# Nanobody mutations against an SH3 domain-containing protein

The target was an SH3 domain-containing protein from Enterobacterales.

Target sequence: MRLILFLSFLVSSFLSWGECSDINISAEQKQSLNSTAESNYIVKYKSRVYFYSAPDEMCRIKNIFIIKNDVVSIYAEYKGFSSVMFFRKNGDPVSGWIHSDSIEPIGTGVGPKE

Starting nanobody, numbered sequentially along the chain: QVQLVESGGGSVQAGGSLRLSCAASGSTSSISTYGWFRQAPGKEREGVAALFIRFNYTYYANSVKGRFTVSLDNAKNTVYLQMNSLKPEDTALYYCAATTGFVRSWSRLEDYAYWGQGTQVTVSA

Predicted starting complex, target first:
């Protein structure tokens, strides 16, 4: 008797990881780099803004999100996602993709409100 | 696919310096973040430093801040870890790691897809 069935779980986990990695490679070749003077953006949505491991809805990361008024730095955009860096309260950096429509530029970088 | 090969480890007296190298090959243009990790005997692997290439940003564990510096030579696809003012507690197997996309935490092992085999650093009192 061969024990083939137990391997399906490991293969499935590996394939999911590989799919989002492949999506990132494709996005790197096609993404629009941020060419504006302003790289700092602020979260405008009231609901949680989740991070994605790749610019695809299937790649959402469980329990990693930012909220309204959080500030991010933008590197690039692809298919409605923005590649960003966020600093936690303790200063630790996080990088990944978030929905582009959840953020807006801070302006000249001096103050959030006119 | 990305391959990472560390070099530059060795033995040094406390207060000394070493420079580790991590040569990357393969699909290196897709790498977004490099990480340096270390594992001392009987301890869990821990983050030392990270380089967020897209943002030209480096981050360090508090225990090495001000003593260690990460740099990148794009032409050689090689990341360096300059280690100054070494202490016996810096003794560990040092690993280079890389990923193409997401970093939930700069020091989270599971966020790094590619790993080298490590290079030993030994600091004697």
């Amino acid at each position: 008797m061969r024990l083939i069935l137990f391997l399906s779980f490991l293969v499935s986990s590996f394939l999911s990881w590989g799919e989002c990695s492949d999506i990132n490679i494709s996005a790197e070749q096609k993404q629009s780099l941020n060419s504006t003077a302003e790289s700092n953006y602020i979260v405008k949505y009231k609901s949680r803004v989740y991070f994605y491991s790749a610019p695809d809805e299937m790649c959402r990361i469980k329990n990693i999100f930012i909220i309204k008024n959080d500030v991010v730095s933008i590197y690039a955009e692809y298919k409605g996602f923005s590649s960003v860096m966020f600093f936690r309260k303790n200063g630790d950096p996080v990088s990944g993709w978030i929905h582009s429509d959840s953020i807006e530029p801070i302006g000249t970088g001096v103050g959030p409100k006119e | 696919q990305v391959q990472l090969v560390e070099s530059g480890g060795g033995s040094v007296q406390a207060g000394g310096s070493l420079r580790l190298s991590c040569a990357a090959s393969g699909s290196t243009s897709s790498i977004s973040t490099y990480g340096w990790f270390r594992q001392a005997p009987g301890k869990e692997r821990e983050g030392v430093a990270a380089l967020f290439i897209r943002f030209n940003y480096t981050y360090y564990a508090n225990s090495v801040k001000g003593r260690f510096t990460v740099s990148l030579d794009n032409a050689k696809n090689t990341v360096y870890l300059q280690m100054n003012s070494l202490k016996p507690e810096d003794t560990a197997l040092y690993y280079c790691a890389a990923t193409t996309g997401f970093v939930r935490s700069w020091s989270r092992l599971e966020d790094y897809a590619y790993w080298g085999q490590g290079t030993q650093v030994t600091v004697s009192a």

Every structure and outcome below is a computational prediction, and none was measured in the laboratory.

## Arg104Tyr

The first design replaced Arg104 in the nanobody's CDR3, which lay against target Ile64 and hydrogen-bonded through its backbone to target Arg88. The mutation was expected to enhance affinity, and this design became the parent sequence. Tyrosine kept both interactions and also packed against Arg88. An aromatic ring probably suited this partly greasy, partly basic surface better than another positive charge did.

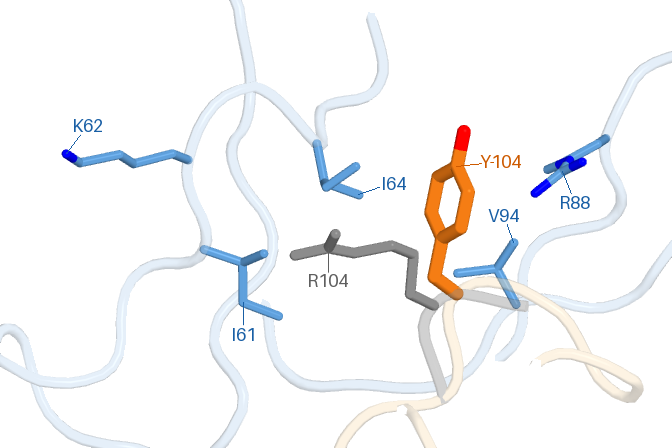
Arg104Tyr near target Ile64 and Arg88, with the old side chain in gray, the new one in orange and target residues in blue. Each close-up shows one of several predicted models, with close polar atoms joined by dashes; the discussion ignores those that don't recur across predictions.

## Trp106Phe

Trp106, also in CDR3, rested on target Asp92 and Pro93. With phenylalanine there, the design scored above the parent sequence and replaced it. Phe106 gave up Pro93 but stayed against Asp92 and added a backbone hydrogen bond to it. In CDR2, Tyr57 gained a hydrogen bond to the target's Gly91 backbone, and Tyr59 traded its bond to Asp92 for one to the Asn90 backbone. The smaller ring may have let both loops settle more comfortably.

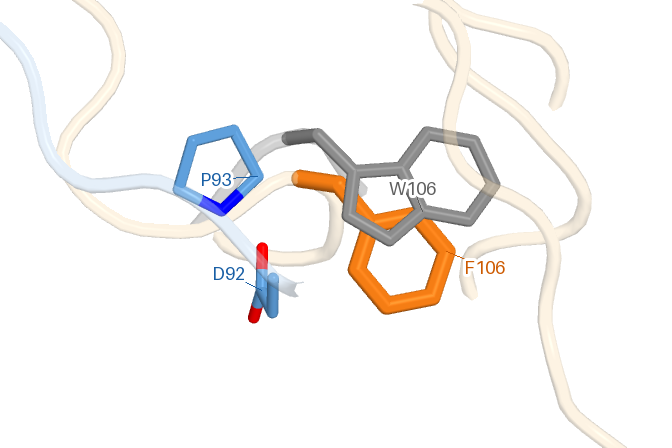
Trp106Phe beside target Asp92 and Pro93.

## Phe102Arg

In the parent sequence, CDR3 residue Phe102 touched target Ser53, Ser95, Gly96 and Trp97. Substituting arginine was expected to reduce affinity sharply, and the mutation was dropped. Arg102 held on to only Ser95 and Gly96. A flexible, charged side chain with no acidic partner was probably a poor substitute for a flat hydrophobic ring.

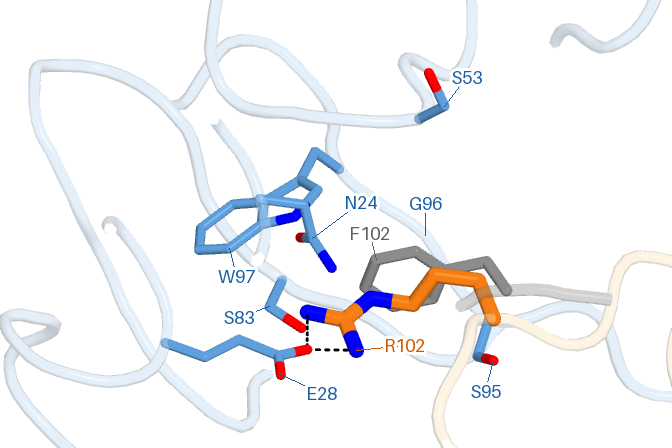
Phe102Arg with target Ser53, Ser95, Gly96 and Trp97.

## Phe106Arg

Arginine next replaced the nanobody's Phe106, which contacted target Asp92 by packing and through a backbone hydrogen bond. This design scored far below the parent sequence, so phenylalanine stayed. Arg106 formed a salt bridge with Asp92, but the backbone bond disappeared, as did the bonds from nanobody Tyr57 and Tyr59 to the target backbone. The charge pair apparently could not make up for a ring that may have supported the surrounding loops.

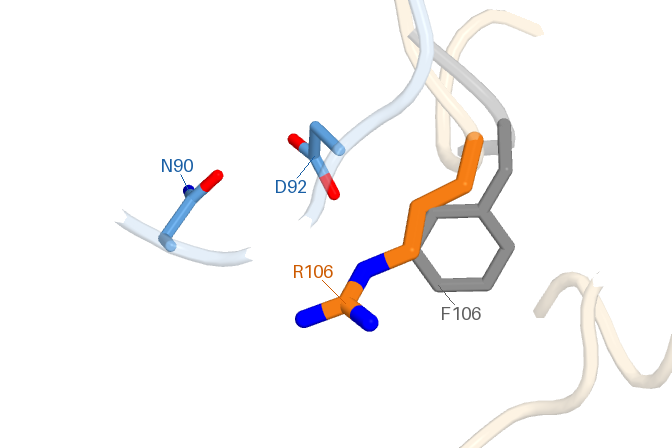
Phe106Arg near target Asn90 and Asp92.

## Arg54Lys

Arg54 in CDR2 made a salt bridge with Glu28 on a target helix and leaned on Tyr75 in a target strand. Changing it to lysine left predicted affinity about the same, and arginine was retained. Lysine reproduced both interactions, suggesting that either long, positive side chain could serve here.

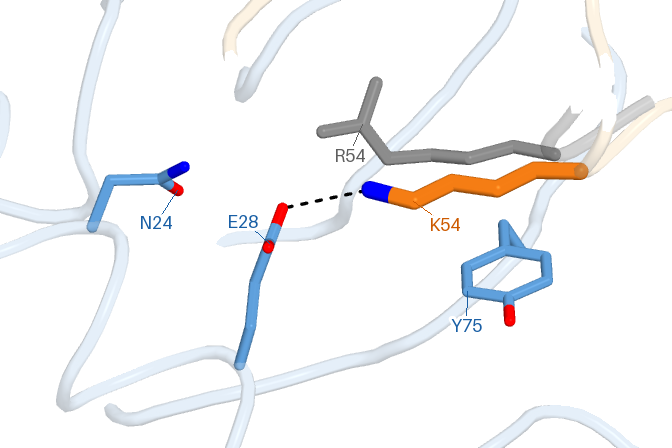
Arg54Lys with target Glu28 and Tyr75.

## Phe102Val

This design put valine in place of the nanobody's Phe102, the ring lying against target Ser53, Ser95, Gly96 and Trp97. A large drop in affinity was predicted, and the parent sequence stood. Valine reached only Ser53 and Gly96, while nanobody Tyr57 and Tyr59 lost their bonds to the target backbone. Hydrophobicity alone seemed insufficient, as a short, branched side chain could not cover the same surface.

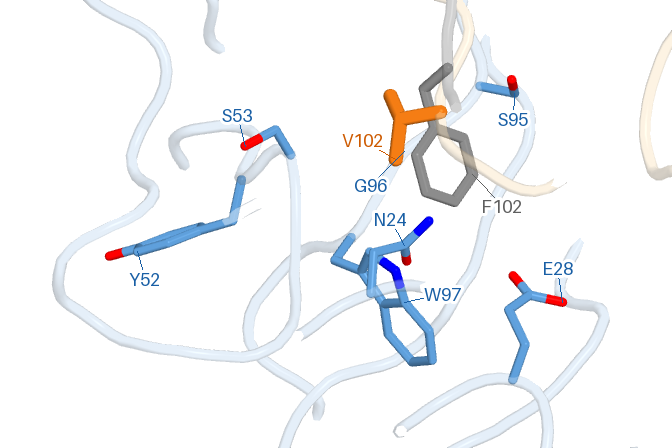
Phe102Val near target Ser53, Ser95, Gly96 and Trp97.

## Thr100Trp

Thr100 in CDR3 only grazed target Glu28. Tryptophan at this position was expected to enhance affinity, and the design was adopted as the parent sequence. The indole spread across the target's helical residues Trp17, Cys20, Ser21 and Asn24 and reached Ser53 in a loop. The benefit most likely came from covering surface that threonine had left unused.

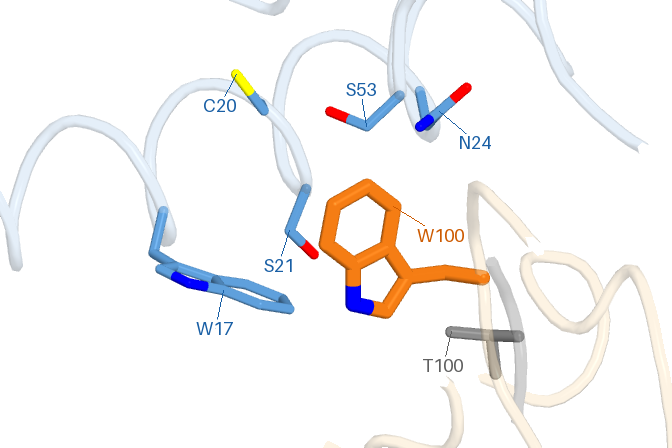
Thr100Trp against target Trp17, Cys20, Ser21, Asn24 and Ser53.

## Ser105Asn

CDR3 residue Ser105 hydrogen-bonded to target Asp92. Its asparagine variant scored below the parent sequence and was set aside. Asn105 lost that bond and merely brushed target Arg88 and Asp92, while nanobody Tyr57 and Tyr59 lost their bonds to the target backbone. Although asparagine can also donate hydrogen bonds, its longer side chain probably fitted the spacing less well than serine's hydroxyl.

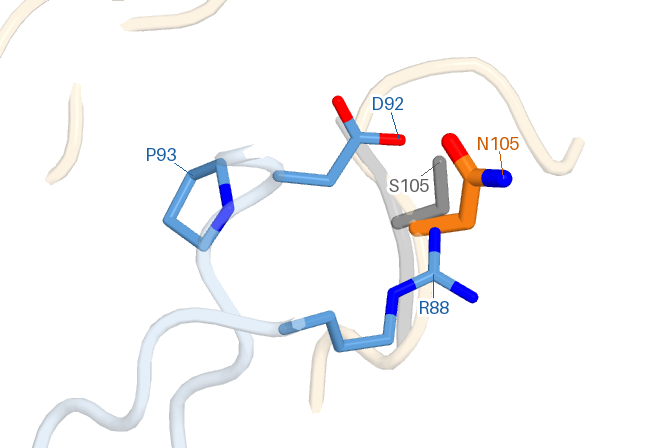
Ser105Asn near target Arg88, Asp92 and Pro93.

## Gly101Tyr

Gly101 in CDR3 made only faint contact with target Asn24, Ser53 and Ser95. Introducing tyrosine was expected to reduce affinity, so glycine was kept. Tyr101 packed against target Asn24 and Trp97, hydrogen-bonded to Glu28 and made a backbone bond to Ser95. However, nanobody Trp100 lost touch with target Cys20 and Ser53, and nanobody Phe52 with target Ser95. The added bulk seemed to win contacts at the expense of established ones, and glycine's backbone freedom may also have mattered.

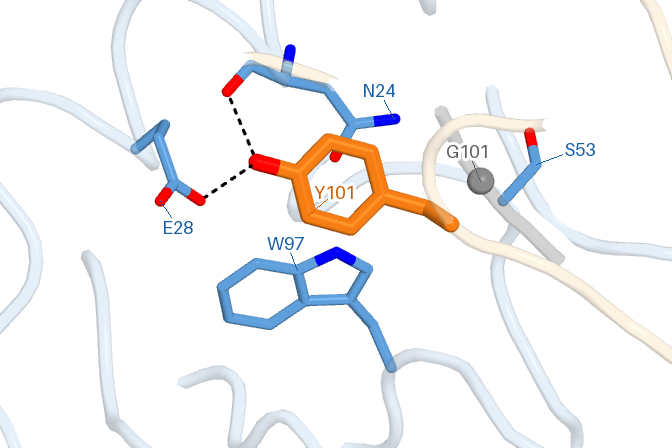
Gly101Tyr with target Asn24, Glu28, Ser53 and Trp97.

## Tyr104Val

In the current parent sequence, the nanobody's Tyr104 packed against target Ile64 and kept its backbone bond to target Arg88. Valine here scored far below tyrosine and was discarded. Both interactions survived, so the residue's own contacts did not explain the drop, although nanobody Tyr57 and Tyr59 lost their bonds to the target backbone. Together with the earlier arginine, this suggested a preference for a large, uncharged side chain.

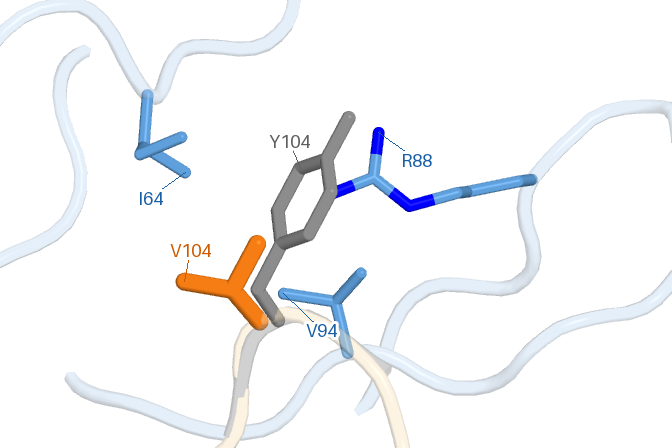
Tyr104Val near target Ile64, Arg88 and Val94.

## Arg54Ile

Isoleucine was tried in place of the nanobody's Arg54, which paired with target Glu28 and rested on target Tyr75. The mutation was expected to reduce affinity and was not carried forward. Ile54 still touched Tyr75 but could not form the salt bridge, and neighboring Phe55 lost contact with target Ser73. Since lysine had been tolerated, a positive charge within reach of Glu28 was probably the useful feature.

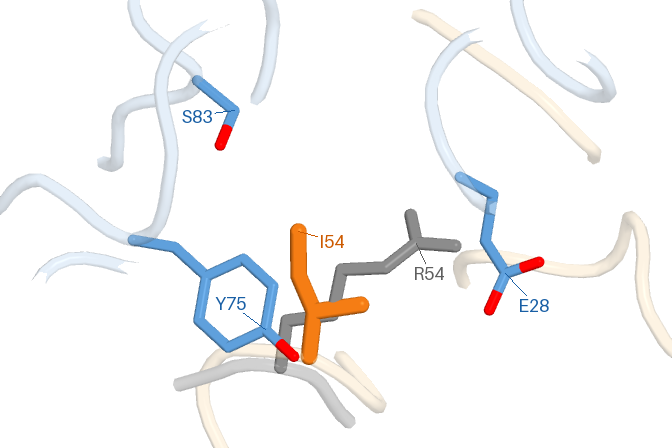
Arg54Ile with target Glu28, Tyr75 and Ser83.

## Ser29His

Ser29 in CDR1 had only a glancing contact with target Glu28. The histidine design scored level with the parent sequence, which remained in place. His29 came near target Ile25 and Glu28 without engaging either firmly, so the position was probably too peripheral for this change to matter.

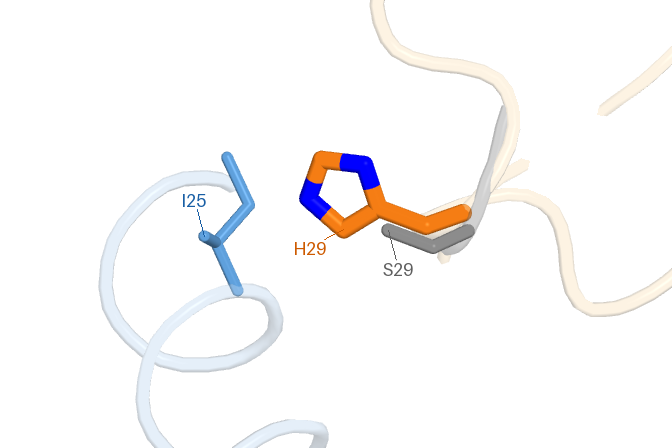
Ser29His near target Ile25.

## Ser30Glu

The adjacent CDR1 residue, Ser30, lay just within reach of target Ile25. Glutamate brought no appreciable change in predicted affinity and was not kept. It did pack against Ile25, but a charged side chain meeting a hydrophobic one at the rim presumably offered little.

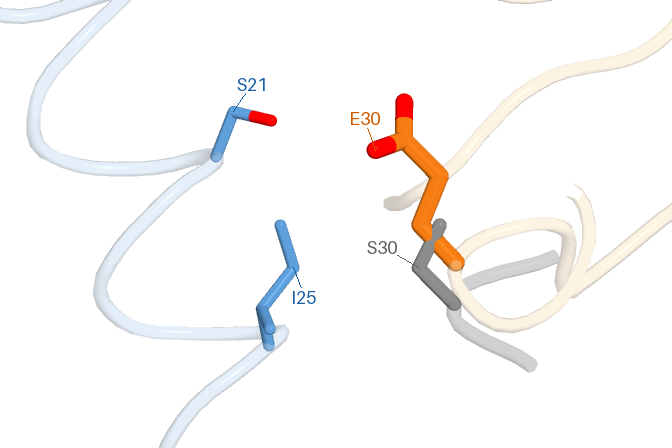
Ser30Glu near target Ser21 and Ile25.

## Tyr59Arg

Tyr59 in CDR2 lay along target Asn90, Gly91 and Asp92 and hydrogen-bonded to the Asn90 backbone. With arginine, the design scored about even with the parent sequence, and tyrosine stayed. Arg59 preserved the Asn90 bond, packed against target Asp92 and Pro93, and formed a salt bridge with Asp92. Nanobody Tyr104 gained contacts with target Arg88, while Tyr57 and Phe106 lost their hydrogen bonds to the target. The gains and losses may have cancelled.

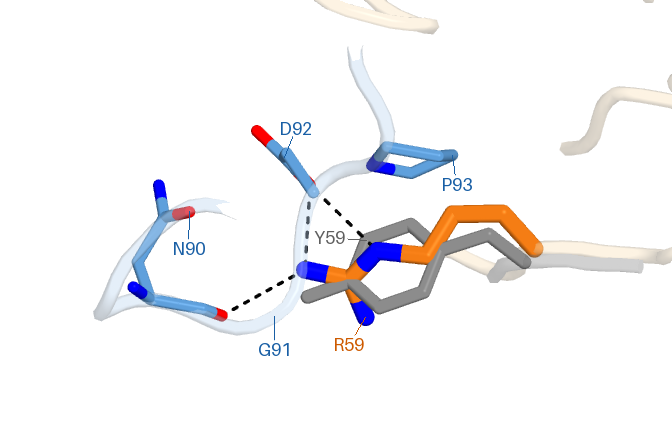
Tyr59Arg beside target Asn90, Gly91, Asp92 and Pro93.

## Val103Pro

Val103 in CDR3 made a backbone-to-backbone hydrogen bond with Ser95 in a target strand. Proline was expected to reduce affinity greatly, and the parent sequence was unchanged. Pro103 still bonded to Ser95 through its backbone, so simple loss of that link was not the explanation. Elsewhere, nanobody Phe52 left Ser95, and Tyr57 and Tyr59 lost their bonds to the target backbone. Proline's rigid ring and missing amide hydrogen may have strained the loop's fit against the strand.

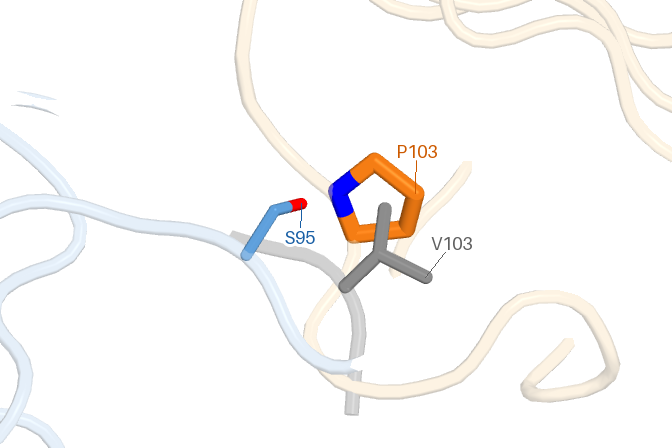
Val103Pro next to target Ser95.

## Tyr59His

Histidine replaced the nanobody's Tyr59, removing the phenol that bonded to the target's Asn90 backbone and lay over Asn90 through Asp92. Predicted affinity was essentially unchanged, and the mutation was not adopted. His59 hydrogen-bonded to target Asp92 and touched Pro93 instead, with the same shifts at nanobody Tyr57, Tyr104 and Phe106 that arginine had caused. This stretch of the target seemed to accept several arrangements.

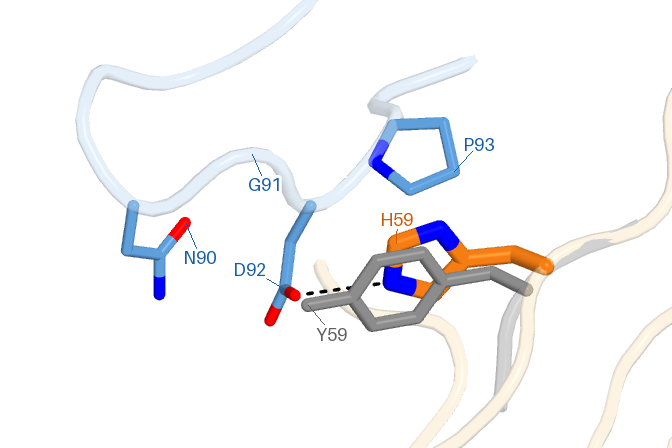
Tyr59His with target Asn90, Gly91, Asp92 and Pro93.

## Phe102His

In the parent sequence carrying Trp100, the nanobody's Phe102 was modelled among target Phe51, Ser53, Ile61, Ile64 and Val94, a largely hydrophobic pocket. The histidine design scored far below it and was rejected. His102 kept Ser53 and Ile61 and hydrogen-bonded to the target backbone at Ser95 and Gly96, but it lost Phe51, Ile64 and Val94. Nanobody Trp100 also came away from target Trp17. Taken with arginine and valine, this suggested that the site needed both the size and the nonpolar character of phenylalanine.

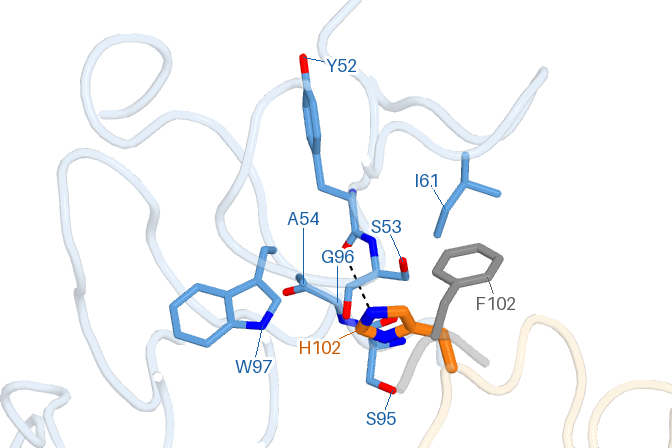
Phe102His near target Ser53, Ile61, Ser95 and Gly96.

## Phe52Ile

Phe52 in CDR2 covered Met85, Pro93 and Ser95 on the target's strands. Exchanging it for isoleucine was expected to reduce affinity substantially, so phenylalanine remained. Ile52 kept Pro93 and Ser95 but lost Met85, and nanobody Tyr57 and Tyr59 lost their bonds to the target backbone. Methionine packs well against aromatic rings, and the smaller, branched side chain probably could not span this patch.

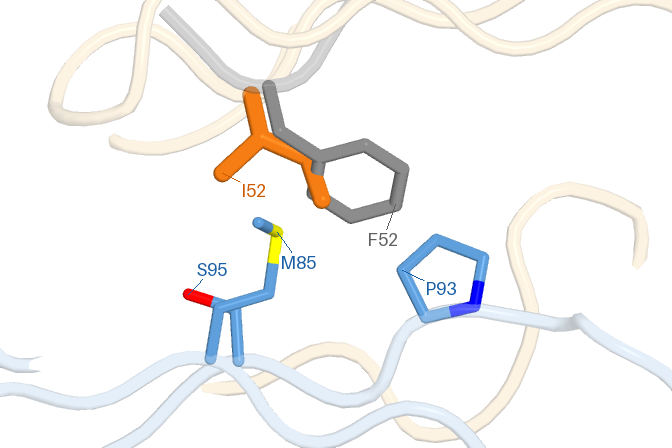
Phe52Ile against target Met85, Pro93 and Ser95.

## Tyr59Thr

Threonine was substituted for the nanobody's Tyr59, which packed along target Asn90 through Asp92 and bonded to the Asn90 backbone. The design scored on a par with the parent sequence, which was retained. Thr59 touched only target Pro93, and nanobody Tyr57, Ser105 and Phe106 all lost hydrogen bonds to the target. The contacts did not explain why this cost so little. They did show that the bonds from Tyr57 and Tyr59 were dispensable, so their loss alone was unlikely to account for the poorer designs.

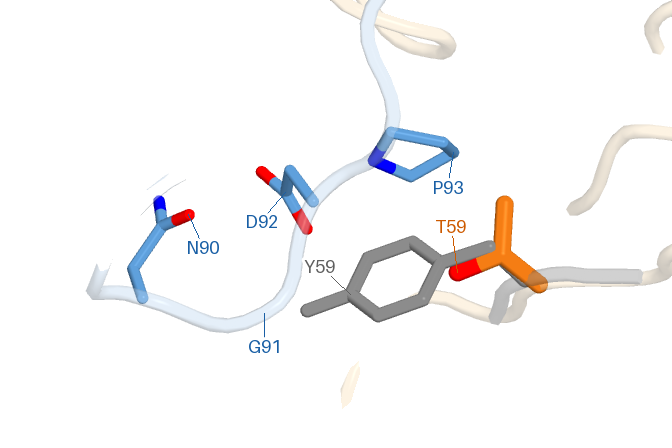
Tyr59Thr near target Asn90, Gly91, Asp92 and Pro93.

## The best design

The best design combined three CDR3 mutations: Arg104Tyr, Trp106Phe and Thr100Trp. It scored far above the starting nanobody, and its interface was predicted with confidence.

Final sequence: QVQLVESGGGSVQAGGSLRLSCAASGSTSSISTYGWFRQAPGKEREGVAALFIRFNYTYYANSVKGRFTVSLDNAKNTVYLQMNSLKPEDTALYYCAATWGFVYSFSRLEDYAYWGQGTQVTVSA

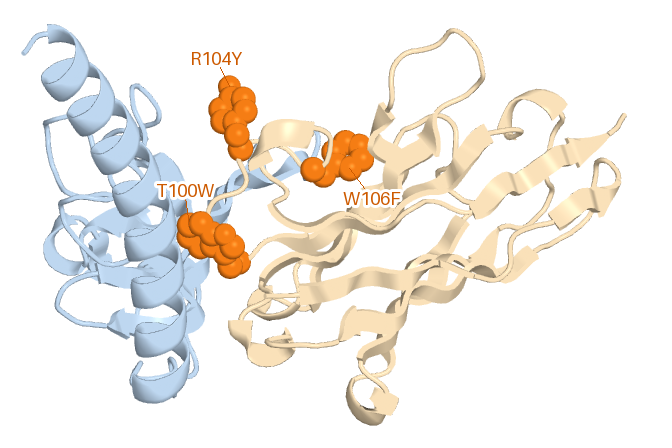
The whole final complex, with the target in pale blue, the nanobody in pale orange and side chains that differ from the start as orange spheres.

## What the predictions favored for this target

The predictions favored aromatic side chains fitted to particular target surfaces. Nanobody Phe102 occupied the pocket around target Phe51, Ile61, Ile64 and Val94, and nanobody Phe52 covered target Met85 and Pro93. Trp100 extended the interface onto the target helix from Trp17 to Asn24. Tyrosine was preferred at nanobody position 104, beside target Ile64 and Arg88, and phenylalanine at 106, beside target Asp92. Nanobody Phe55 and Tyr57 also packed against the target's strands, but neither was mutated.

Among polar contacts, the predictions favored arginine or lysine at nanobody position 54, facing target Glu28, and serine at 105, facing target Asp92. They also favored keeping nanobody Gly101, as well as Val103 with its backbone bond to target Ser95. Nanobody positions 29, 30 and 59 tolerated the substitutions tried but gained nothing from them.

The changes to avoid, on these predictions, were small branched residues at nanobody positions 52, 102 and 104, arginine or histidine at 102, arginine at 106, proline at 103, bulk at 101, asparagine at 105 and loss of the charge at 54. New salt bridges and hydrogen bonds did not make up for removing a well-placed hydrophobic ring.